# A nanobody interface with proteasome assembly chaperone 2

This site on proteasome assembly chaperone 2 from Sciaridae mixes hydrophobic helix faces with charged side chains and exposed loop backbone. A binder must cover the nonpolar surface while replacing the hydrogen bonds that buried polar groups lose to water.

Target sequence: MVKTDLINYYKKCDISGYTVLLPSIGVGNVAQLSIDLLISSLKMEKIATVWHRSIVPIIGPKAFQHDTDKITTSCELYISYAKKIVAFQIRSPIVAATMMEFFNELIDILKLERVEKLVLLTSSYAYEQHFVGTNPFAMIANDAFKNAEKNAIRRWSEYQGDIIHGGGYAKQLMSVASDKSIPCLILFKYVSEGDNSGDAVSLLEELNYSFDFMEKSDDGKLNVILPISWKSLFGNPLPDQLY

Starting nanobody: EVQLVESGGGLVQAGDSLRLSCTASGRSLSNALVAWFRQAPGKEREFVSVILLSAGITDYADSVRGRFSISADSAKNTVYLQMNSLKPEDTAVYYCAVAFFRGYPGGFGYGADVHWGQGTQVTVSS

All structures and binding changes here are predictions rather than measurements. Numbering is sequential along each chain, and residues are the binder's unless marked as the target's. Each mutant is made from and compared with the baseline, the best design so far.

## CDR3 and neighbouring CDR1

The first mutant combines A99G, G103W and P105A in CDR3. A99 rests on target F234, G103 grazes target G28 and N29, and P105 grazes target L33 and R91. The modelled interface is plausibly as stable as before, and the baseline stays. The pose shifts and the new residues make little contact; added N31 hydrogen bonds may offset the lost packing.

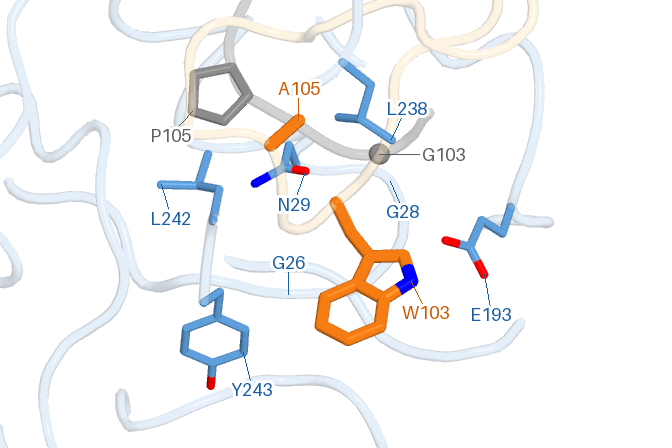
G103W and P105A with target G28 and N29, showing old side chains in gray, new ones in orange and target residues in blue. Dashes in these pictures mark polar contacts in a single prediction; the text follows the consensus of the predictions, so the two can differ.

L33G, F108Q and G111R replace a CDR1 leucine against target W230 and F234, a phenylalanine against target I58, and a glycine brushing target L233. This mutant is predicted to underperform the baseline. In a shifted pose, Q108 meets target P93, R111 finds no steady partner, and G33 only skims target F234. Uncovering the target's aromatic rings is a plausible cost.

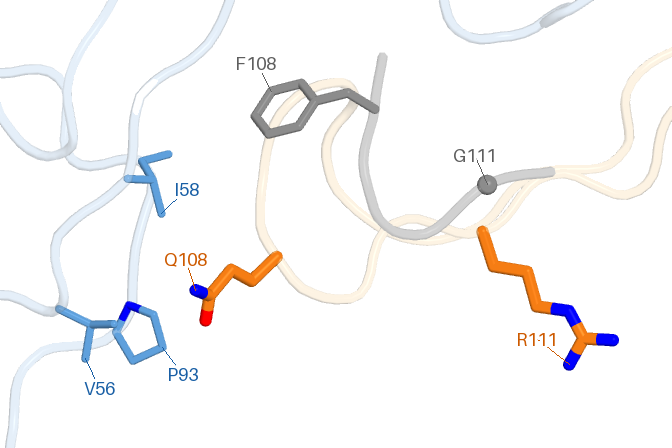
F108Q and G111R with target I58 and P93, the old binder overlaid on the new pose.

N31Q, F100V and G107S come next. N31 hydrogen-bonds to the backbone of target D195 and G198, F100 lies against target D195, and G107 has no steady contact. Predicted affinity falls. S107 reaches target R91, but Q31 and V100 only graze target D195, suggesting that the longer amide and smaller hydrophobe fit this pose less well.

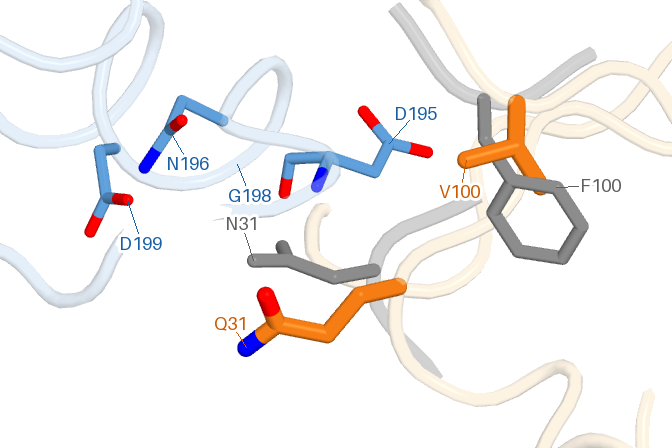
N31Q and F100V with target D195 and G198.

V34F and F101M alter a valine skimming target F234 and a ring nestled among target L33, S197, W230 and L233. The mutant is expected to grip about as tightly as the baseline, which stays. F34 adds little, while M101 retains target W230 and L233 and gains a backbone hydrogen bond to target D195. Flexible, nonpolar methionine apparently substitutes adequately.

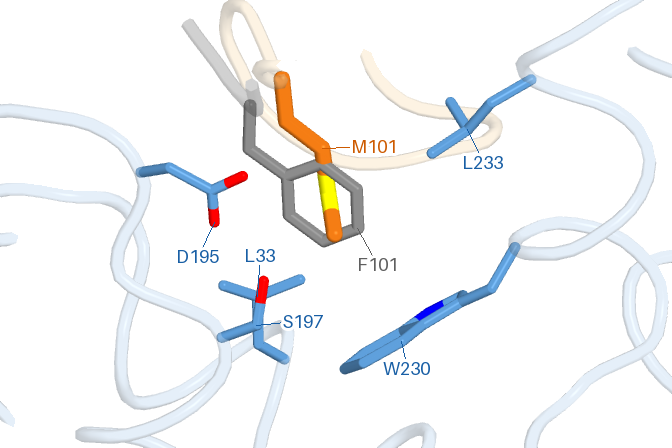
F101M with target D195, W230 and L233.

G106R and G107W enlarge two CDR3 glycines, the first brushing target R91 and the second without a steady partner. The computed interface is plausibly as stable as before, and neither edit is kept. W107 lies against target I58 and R91, while R106 makes no lasting contact. The added packing brings no evident benefit.

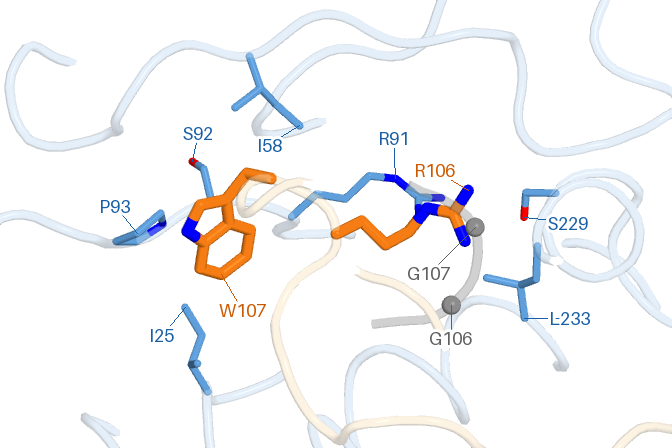
G106R and G107W with target I58 and R91, the old binder overlaid on the new pose.

A32S, G103S and F108G change an alanine grazing target D195, a glycine grazing target G28 and N29, and the ring on target I58. This mutant is predicted to outperform the baseline and replaces it. The pose shifts: S103 settles against target G28 and N29, hydrogen-bonding to the former's backbone, while S32 and G108 touch only lightly. Y110 gains hydrogen bonds to target D36 and W230, and F101 a backbone hydrogen bond to target D195. Removing the ring may let CDR3 reseat, though no edit is isolated.

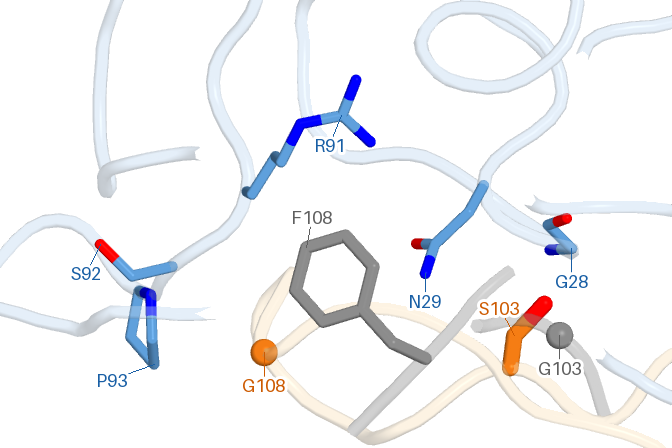
F108G and G103S with target G28, N29 and R91, the old binder overlaid on the new pose.

## The CDR2 edge

L52W, I57W and D59S all lie in CDR2. L52 skims target S197, V201 and W230, I57 fits against target V201, V224 and L226, and D59 forms a salt bridge with target K231. Predicted affinity falls sharply. The binder cannot be placed reliably, so crowding by the tryptophans and loss of the charge pair are only possible explanations.

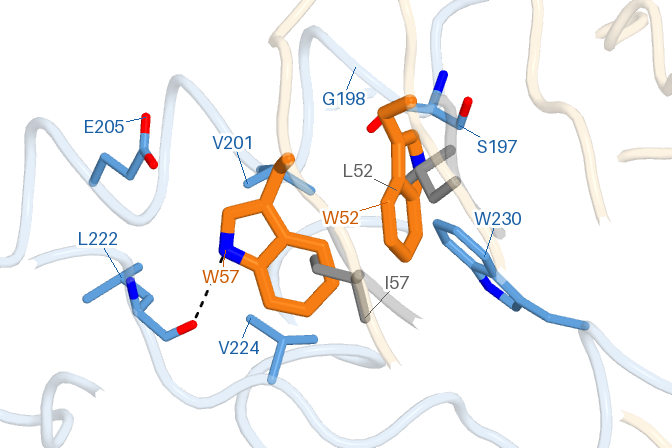
L52W and I57W with target V201, V224 and W230.

## CDR3 along the target loops

Y104N and G107S replace a tyrosine grazing target N29 and a glycine now hydrogen-bonded to target S92, backbone to backbone. The mutant is expected to grip more tightly and becomes the baseline. S107 keeps that bond and adds packing against target P93, while N104 brushes target N29 and Q241. G107S also appeared in an earlier losing mutant, so any benefit may depend on the reseated loop or the accompanying edits.

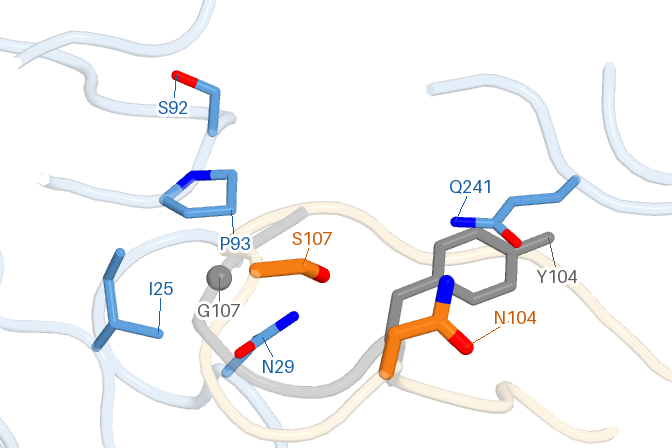
G107S and Y104N with target N29, S92 and P93.

A55G, Y110P and G111S follow. A55 rests on target V201, and G111 skims target L233 and L242. Y110 lies against target L33, W230, L233 and Y243 and hydrogen-bonds to target D36, W230 and L242. The modelled interface is plausibly as stable as before, and the baseline stays. P110 retains only target L33, while G55 and S111 touch lightly. New V50 and L52 packing and a G108 backbone bond to target R91 may compensate.

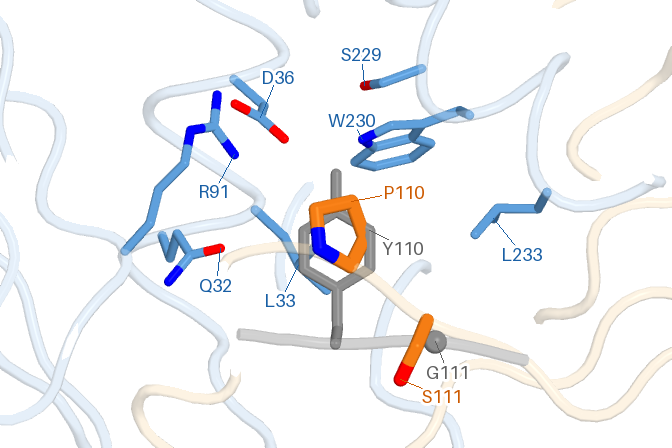
Y110P and G111S with target L33, D36 and W230.

## The hydrophobic patches under CDR2 and CDR3

I57H, R102K and V114K change the isoleucine on target V201, V224 and L226, an arginine grazing target D240, and a valine on target F234. This mutant is predicted to underperform the baseline. K102 gains a salt bridge with target D240, and K114 keeps its packing and hydrogen-bonds to the backbone of target L238, but H57 loses target V201. Placing polar groups on nonpolar surface may cost more than these bonds return.

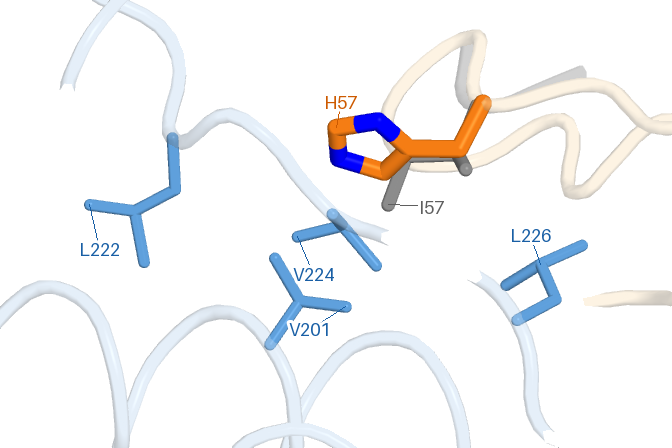
I57H with target V201, V224 and L226.

F101Y, G109D and G111T alter the ring among target L33, D195, S197, W230 and L233, a glycine whose backbone hydrogen-bonds to target N29 and R91, and a glycine skimming target L233 and L242. Computed affinity drops steeply. Y101 keeps only target L33 and L233, D109 loses the backbone bonds, and T111 has no steady partner. The closely fitted loop may lack room for the added hydroxyl or side chains.

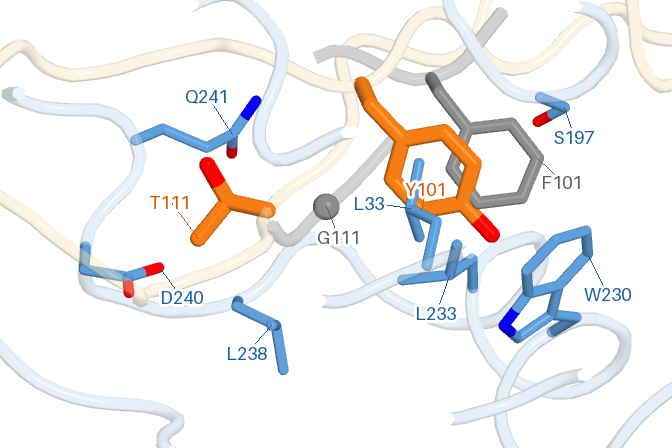
F101Y and G111T with target L33, W230 and L233.

I57F, G106V and V114I enlarge the isoleucine on target V201, V224 and L226, a glycine brushing target I25 and P93, and the valine on target F234. The mutant is expected to grip far more loosely than the baseline. In a shifted pose, I114 keeps target F234 and V106 grazes target R91, but F57 loses target V201 and S103 its packing on target G28. Extra bulk may displace the loops despite being nonpolar.

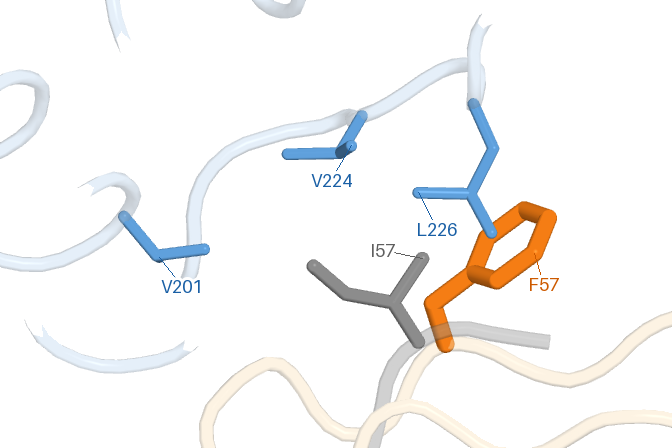
I57F with target V201, V224 and L226.

## The CDR3 backbone

P105S and Y110P replace a proline without steady contact and the tyrosine hydrogen-bonded to target D36, W230 and L242. The modelled interface is plausibly less stable. S105 brushes target I25 and N29, and P110 again retains only target L33. Since the earlier Y110P mutant held level, the difference may lie in P105S or in the absence of that mutant's compensating packing.

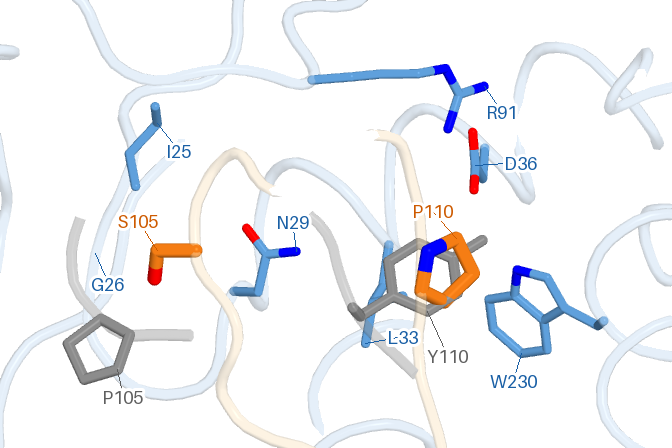
Y110P and P105S with target N29, L33, D36 and W230.

N104D and S107P change an asparagine grazing target N29 and Q241 and the serine engaging target S92 and P93. This mutant is predicted to underperform the baseline. The pose shifts, leaving D104 brushing target N29 and P107 skimming target I58 to G60. Proline restricts the backbone and lacks an amide hydrogen, which may explain the lost bond to target S92, although the new charge could also contribute.

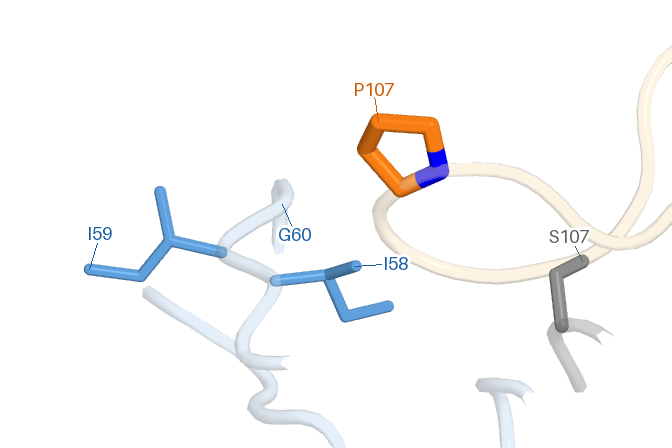
S107P with target I58, I59 and G60, the old binder overlaid on the new pose.

## The whole interface

The best design carries A32S, G103S, Y104N, G107S and F108G. It is predicted to bind far better than the starting nanobody, with a confidently modelled interface.

Final sequence: EVQLVESGGGLVQAGDSLRLSCTASGRSLSNSLVAWFRQAPGKEREFVSVILLSAGITDYADSVRGRFSISADSAKNTVYLQMNSLKPEDTAVYYCAVAFFRSNPGSGGYGADVHWGQGTQVTVSS

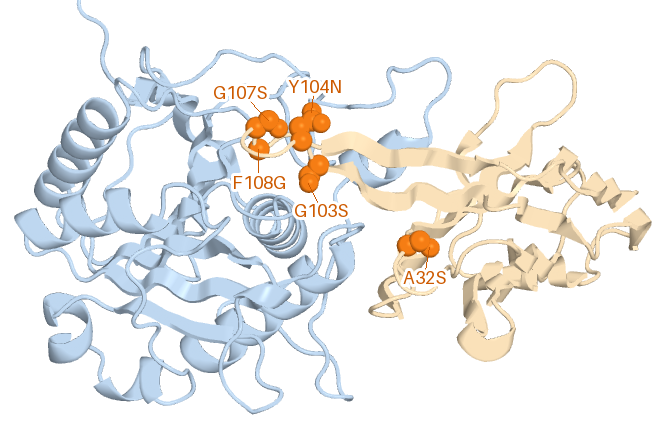
The final complex, with the target in pale blue, the binder in pale orange and side chains that differ from the start as orange spheres.

The predictions favor a nonpolar cradle for target F234, supplied by binder L33, A35, F37, A97, A99, V114 and W116. Beside it, F101 covers target W230 and L233, with methionine tolerated in the starting background. In CDR2, they favor branched, aliphatic I57 against target V201, V224 and L226, and acidic D59 opposite target K231.

Along the target loops, the predictions favor small residues that allow backbone hydrogen bonding: serine at binder positions 103 and 107, and glycine at 108 and 109. Y110 offers both aromatic packing and hydrogen bonds, though its loss can apparently be offset. With the caution that edits came in groups, the predictions argue against stripping the side chain from binder L33, aromatic replacements at 57, tyrosine at 101, proline at 107 and aspartate at 109.